Client: Which surface of the bacterial ribonuclease VapC does this minibinder cover?

Target: MIVVDASAMIEVLVGGDTDPALLDELTGDIAAPHVLDLEVLSVLRGLTLAGKLAPETADRALQEYFQLNIQRHSTALLAGRIWHLRYQFTAYDASYLALAEALGVPLITCDKKLAPPGHRAEVRLFPL

Starting binder: MSEKDKRRREAAEKKAALLLKQSGKNDEELFNSMIAFTDAFIAGDEKGVAAFLENAKSSPFRPIPFSLVDFLARQFADRAGTPVGKLILER

This is the structural model for those sequences.
Amino acid sequence: MIVVDASAMIEVLVGGDTDPALLDELTGDIAAPHVLDLEVLSVLRGLTLAGKLAPETADRALQEYFQLNIQRHSTALLAGRIWHLRYQFTAYDASYLALAEALGVPLITCDKKLAPPGHRAEVRLFPL
Amino acid sequence: MSEKDKRRREAAEKKAALLLKQSGKNDEELFNSMIAFTDAFIAGDEKGVAAFLENAKSSPFRPIPFSLVDFLARQFADRAGTPVGKLILER
Repeated sequence: MIVVDASAMIEVLVGGDTDPALLDELTGDIAAPHVLDLEVLSVLRGLTLAGKLAPETADRALQEYFQLNIQRHSTALLAGRIWHLRYQFTAYDASYLALAEALGVPLITCDKKLAPPGHRAEVRLFPL
Repeated sequence: MSEKDKRRREAAEKKAALLLKQSGKNDEELFNSMIAFTDAFIAGDEKGVAAFLENAKSSPFRPIPFSLVDFLARQFADRAGTPVGKLILER
């Protein structure tokens, strides 16, 4: 089991030079906070409106995304830890870190900003 | 095959596996077809690629997913101008 963030999920769905090792990480069980859905929708919306992603490709990426069997977790159980991390991380980033800590599993990300210390999550940064 | 093409082929294989696993289906024939499509594309086999794309549009039985076609278009963006590249962009 792994926790995936929006950066890694977007790279898997619509990335242009996707690391095979990242794809391999997502073949197992996937967990995420509920906010992942909104982040994926928001990024795909932005790419479509900017003309960087064809509407038909975005529709297929969303179908692929919602076909993934993702174990989704409530913010309420993570809120205390998210709040504790507030001086270093946004609430969005802290939700992924807090979930990975709570489950005792790696966080899969393409965002270098999550790699620094200040939490107890094992962060796996892609591309390698 | 170049090192870059080997990496891209590996990525396509992992993407194919992900697409099948997340659908809840273990379809060895469909997986082999997805790999055959990928290999036809890498080899520049215009007739083979065209046949796979036509089957994907017209067949109700387990066609190659267009998510794989989109993935190849992105991974091999430097081939967009080739005959096989134009085929997958115009689908």

Consultant: It covers a hydrophobic patch around target L23 and L26, the loop from G15 to D19, and the helix bearing R60 and E64. All structures and outcomes here are computed predictions, not measurements.

Client: Let's compare each step with the running best. What about the binder substitutions L19Q and K21R? L19 rests against target E64, and K21 hydrogen-bonds to the backbone of target T27.

Consultant: The modelled interface is essentially unchanged, so the start stays. Q19 adds a hydrogen bond to E64 while R21 only grazes T27, perhaps an even trade.

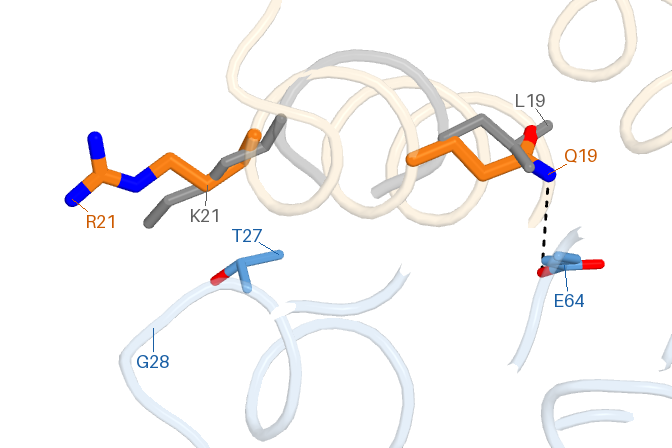
L19Q and K21R near target T27, G28 and E64, with old side chains gray, new ones orange and target residues blue. Throughout, dashed lines are the polar contacts of just the one model drawn; the discussion ignores those that don't recur across predictions.

Client: And A11I with F71M? A11 touches target P20, and F71 lies against target L23.

Consultant: The pair ties with the start and is left behind. I11 still meets P20, while M71 scarcely reaches L23. Binder L18 picks up L23, which may compensate.

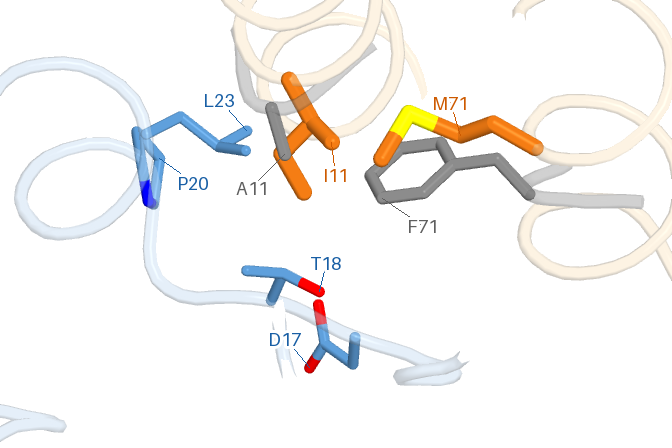
A11I and F71M near target P20 and L23.

Client: Binder R74 hydrogen-bonds to the target backbone at L13, V14 and G15. What does R74P do?

Consultant: The modelled interface deteriorates. Proline touches target G16 but cannot donate those bonds, a loss this design apparently does not offset.

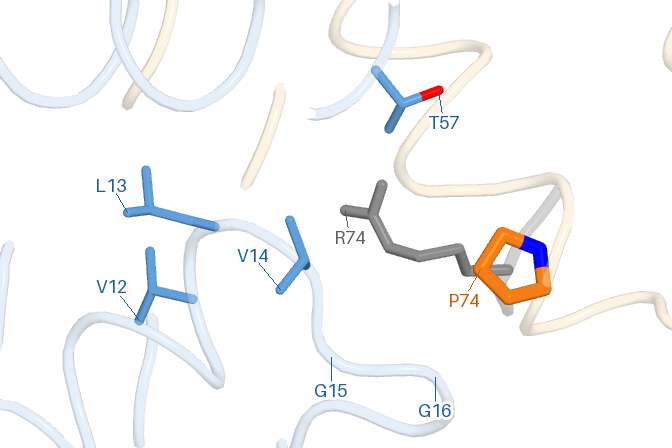
R74P beside target V12 through G16.

Client: What about K15Q with Q22K? K15 forms a salt bridge with target E64 and bonds to the backbone of target V12; Q22 touches target L68.

Consultant: That is far inferior by the score. Q15 loses both interactions, although K22 now pairs with E64. Losing K15 is a plausible cause, but this step cannot separate the two substitutions.

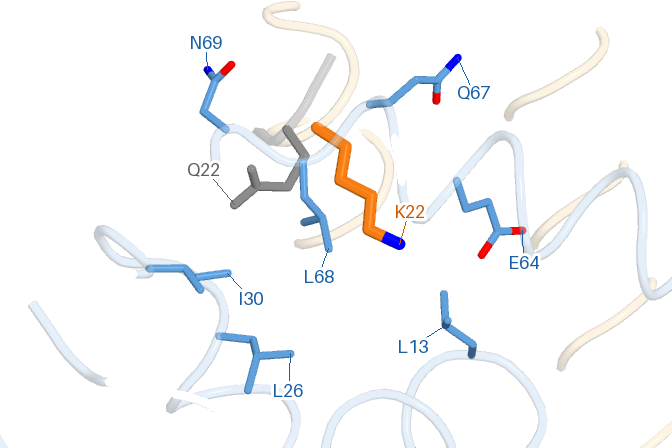
Q22K near target E64, L68 and N69.

Client: Binder L18 sits against target L26. How does L18R fare?

Consultant: It is inferior to the start by the score. Arginine contacts target L68 instead, and its charge probably suits this hydrophobic patch poorly.

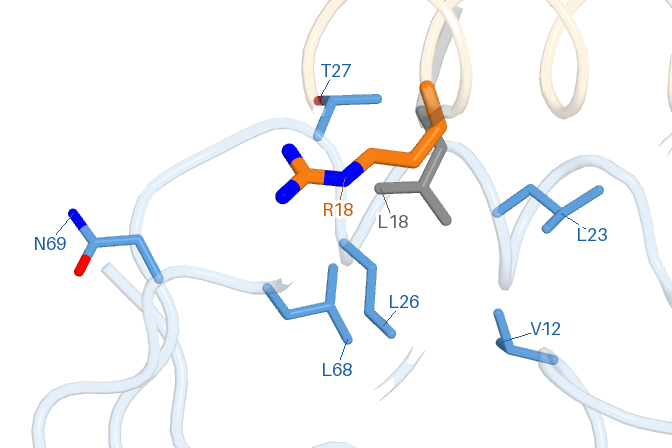
L18R among target L23, L26 and L68.

Client: The binder's own L68, in helix 4, has no stable target contact. What about L68F?

Consultant: The modelled interface improves, making this the running best. F68 makes no lasting contact either, but binder Q22 gains backbone hydrogen bonds to target L26 and G28. The larger side chain may act indirectly, adjusting how the helices sit.

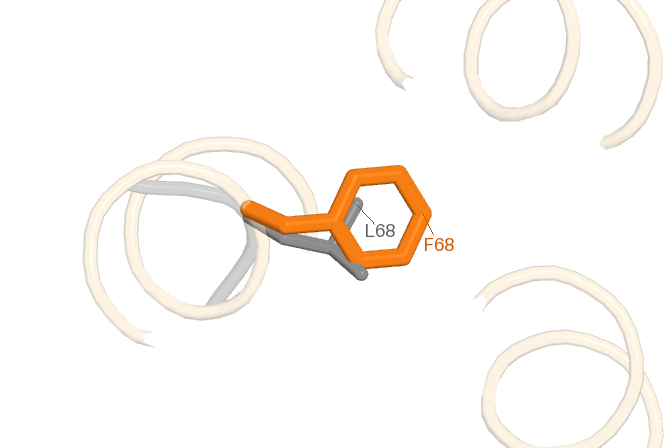
Binder L68F, with no target residue close enough to draw.

Client: With F68 in place, what about K15D? The lysine contacts target V12, L23 and E64.

Consultant: The modelled interface deteriorates sharply. Aspartate still touches L23 but loses the V12 bond and puts a negative charge near E64, probably turning attraction into repulsion.

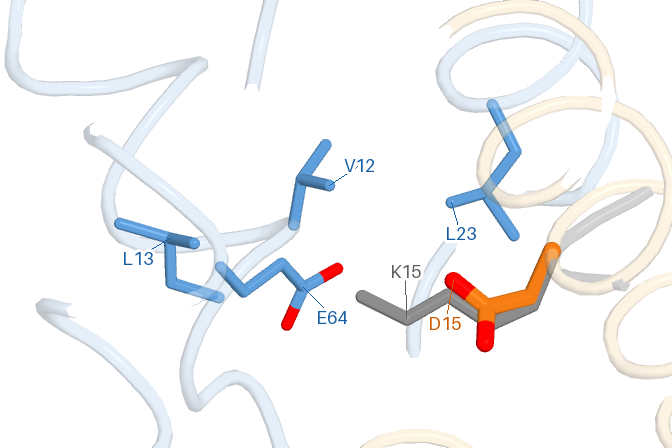
K15D near target V12, L23 and E64.

Client: And K14R? K14 lies against target P20 and L23 and forms a salt bridge with target D24.

Consultant: By the score, it is inferior. Arginine keeps the same partners, so its contacts do not explain the drop.

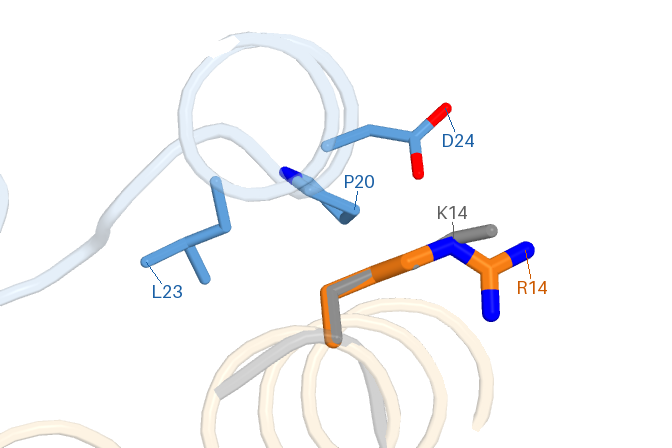
K14R beside target P20, L23 and D24.

Client: Binder Q75 hydrogen-bonds to the backbone of target T18. What happens with Q75Y?

Consultant: A large deterioration of the modelled interface follows. Tyrosine keeps that bond and presses against target D17 and T18. The ring may be too bulky for this loop, though the contacts show no clear cause.

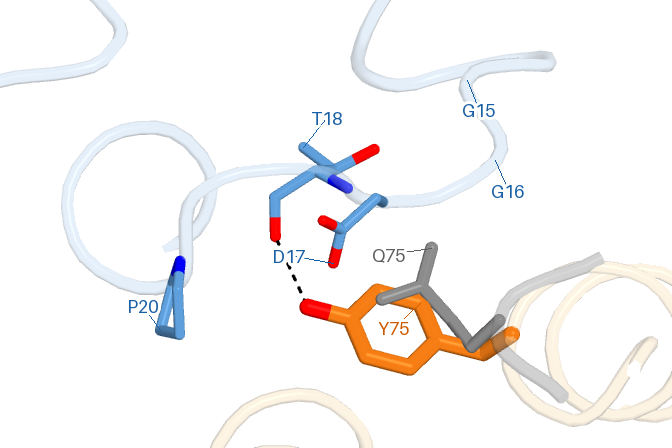
Q75Y beside target G16, D17 and T18.

Client: What about L18D, where the leucine now touches target L23 and L26?

Consultant: It is far inferior by the score, and no reliable binding arrangement is predicted. Burying a carboxylate against leucines is likely costly.

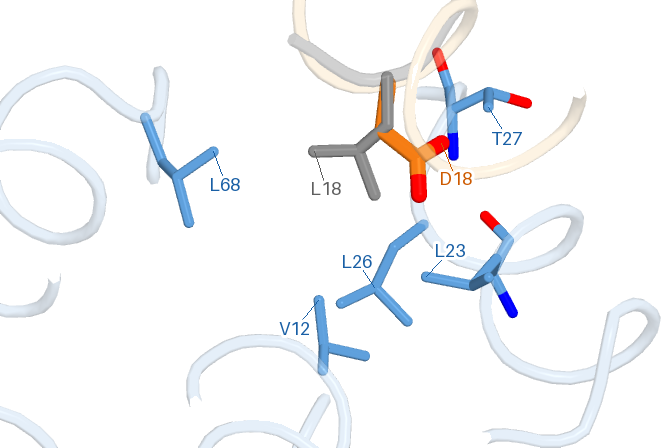
L18D laid onto the earlier design's pose, near target L23 and L26.

Client: And F71E, at the ring that meets target L23?

Consultant: Here too the modelled interface deteriorates greatly, and the binder cannot be placed with confidence. Since methionine was tolerated alongside A11I, charge seems a likelier problem than the missing ring.

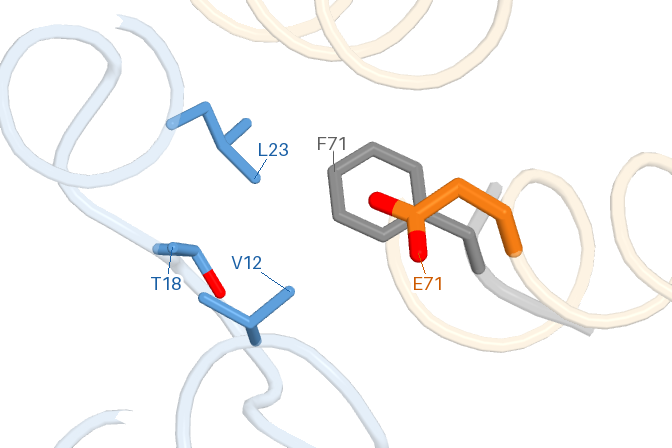
F71E near target V12, T18 and L23.

Client: How about R74D? The arginine still bonds to the backbone of target L13, V14 and G15.

Consultant: The score places it far below the running best. Aspartate only brushes target V14, G15 and G16. It cannot donate hydrogen bonds, and its charge may be unwelcome near backbone carbonyls.

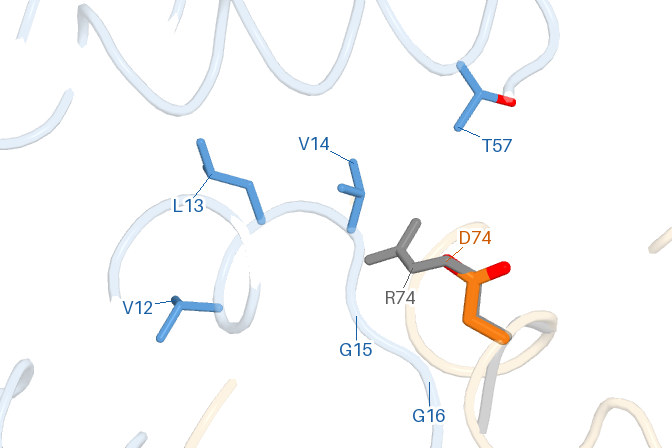
R74D beside target V14, G15 and G16.

Client: Binder A12, in helix 1, has no consistent target partner. What does A12M do?

Consultant: It improves the modelled interface and is carried forward. M12 also lacks a steady partner, but binder F66, S67 and D70 gain contacts with target R60, E64 and T57, respectively. Methionine may alter internal packing and so reposition helix 4.

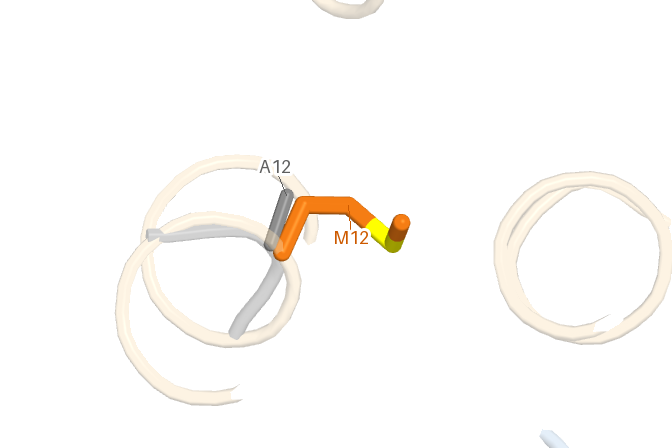
Binder A12M, with no target residue near enough to show.

Client: What about R62E with R74P? Binder R62 lies in a loop without stable target contact, and R74 now touches target V14 and bonds to its backbone.

Consultant: The pair is superior by the score and becomes the running best. E62 has no steady partner, P74 rests on target G15, and binder P63, F71 and Q75 gain contacts with target Q63, V12 and G16. R74P alone was unfavorable earlier, so E62, the intervening F68 and M12, or both may change how proline fits. Neither substitution can take sole credit.

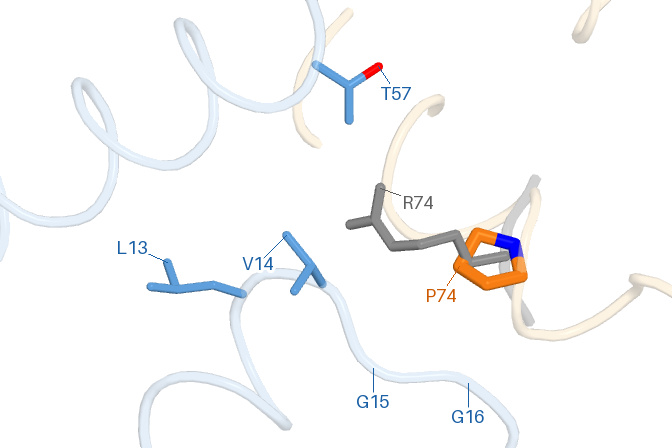
R74P near target V14, G15 and G16.

Client: And L18A with F71Y? L18 contacts target L23 and L26, while F71 contacts target V12, T18 and L23.

Consultant: The modelled interface deteriorates severely. Y71 adds hydrogen bonds to target T18 and the backbone of target E11, but A18 loses steady contact. The missing leucine would fit the other results at that position, although tyrosine may contribute.

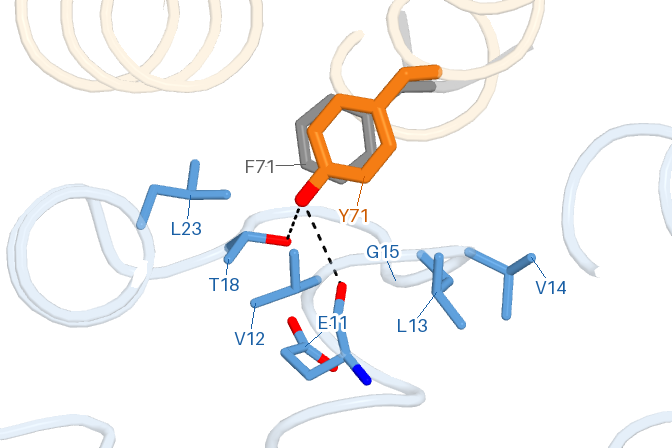
F71Y among target E11, V12, T18 and L23.

Client: What of A17Q with Q22Y? A17 grazes target T27; Q22 touches target L68 and bonds to the target backbone at L26, T27, G28 and N69.

Consultant: The modelled interface holds level, and neither is kept. Q17 has no stable contact. Y22 retains the L26 and G28 bonds and lies against L68 and N69, so packing may replace the lost bonds.

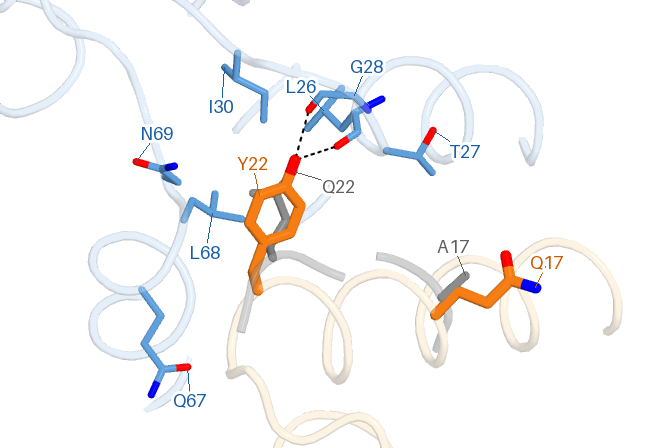
A17Q and Q22Y near target L26, T27, G28 and N69.

Client: Binder R7 forms a salt bridge with target D19 and touches target P20. How does R7K compare?

Consultant: It is comparable by the score, so R7 stays. Lysine keeps P20 without the salt bridge, suggesting that the bridge contributes little.

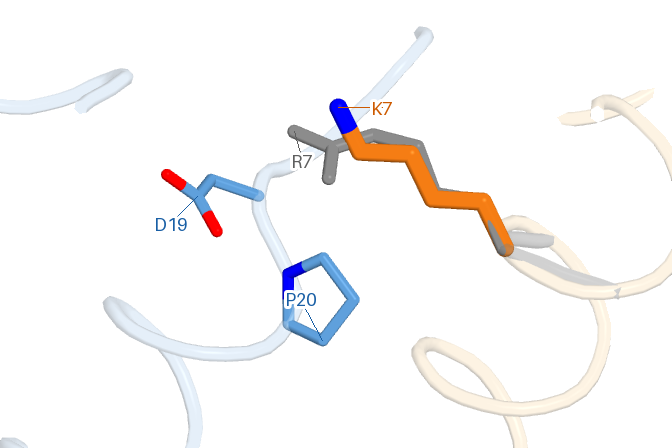
R7K beside target D19 and P20.

Client: And R7K together with G81D, at a binder loop position without steady target contact?

Consultant: Again there is no appreciable change, and the running best stands. K7 touches only P20, and D81 finds no stable partner, which probably explains why it is tolerated.

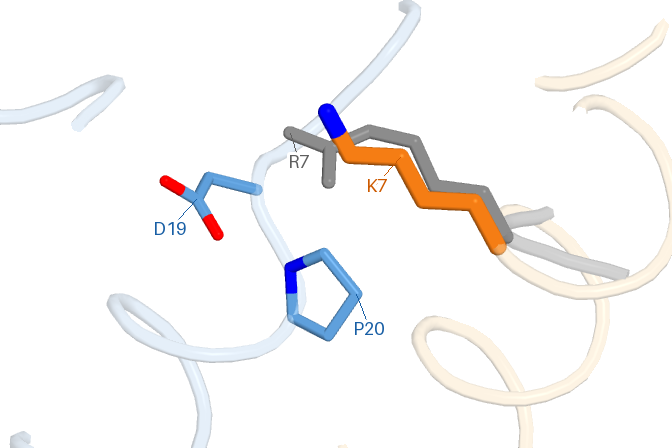
R7K in the paired variant, near target D19 and P20.

Client: Which design is best overall?

Consultant: The one carrying A12M, R62E, L68F and R74P. It is far superior to the start by the score, and its interface is confidently predicted.

Final binder: MSEKDKRRREAMEKKAALLLKQSGKNDEELFNSMIAFTDAFIAGDEKGVAAFLENAKSSPFEPIPFSFVDFLAPQFADRAGTPVGKLILER

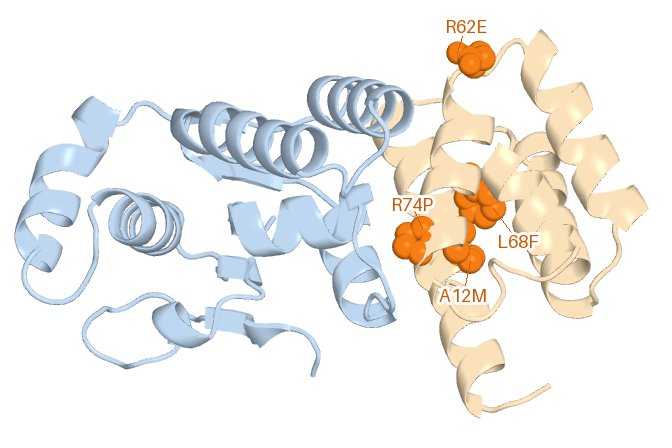
The final complex, with the target pale blue, the binder pale orange and side chains that differ from the start as orange spheres.

Client: So what does this target want from a binder?

Consultant: The predictions favor hydrophobic side chains at binder 18 and 71, covering target V12, L23 and L26, flanked by lysines at 14 and 15 that pair with target D24 and E64. Glutamines at binder 22 and 75 bond to the target backbone, with tyrosine apparently tolerated at 22 but not at 75. Away from direct contact, the larger hydrophobic residues M12 and F68 help the binder, and P74 is favored only in their company and with E62.

Binder positions 7, 19 and 21 look more permissive. The predictions argue against acidic residues at binder 15, 18, 71 or 74, arginine at 14 or 18, and probably shrinking L18.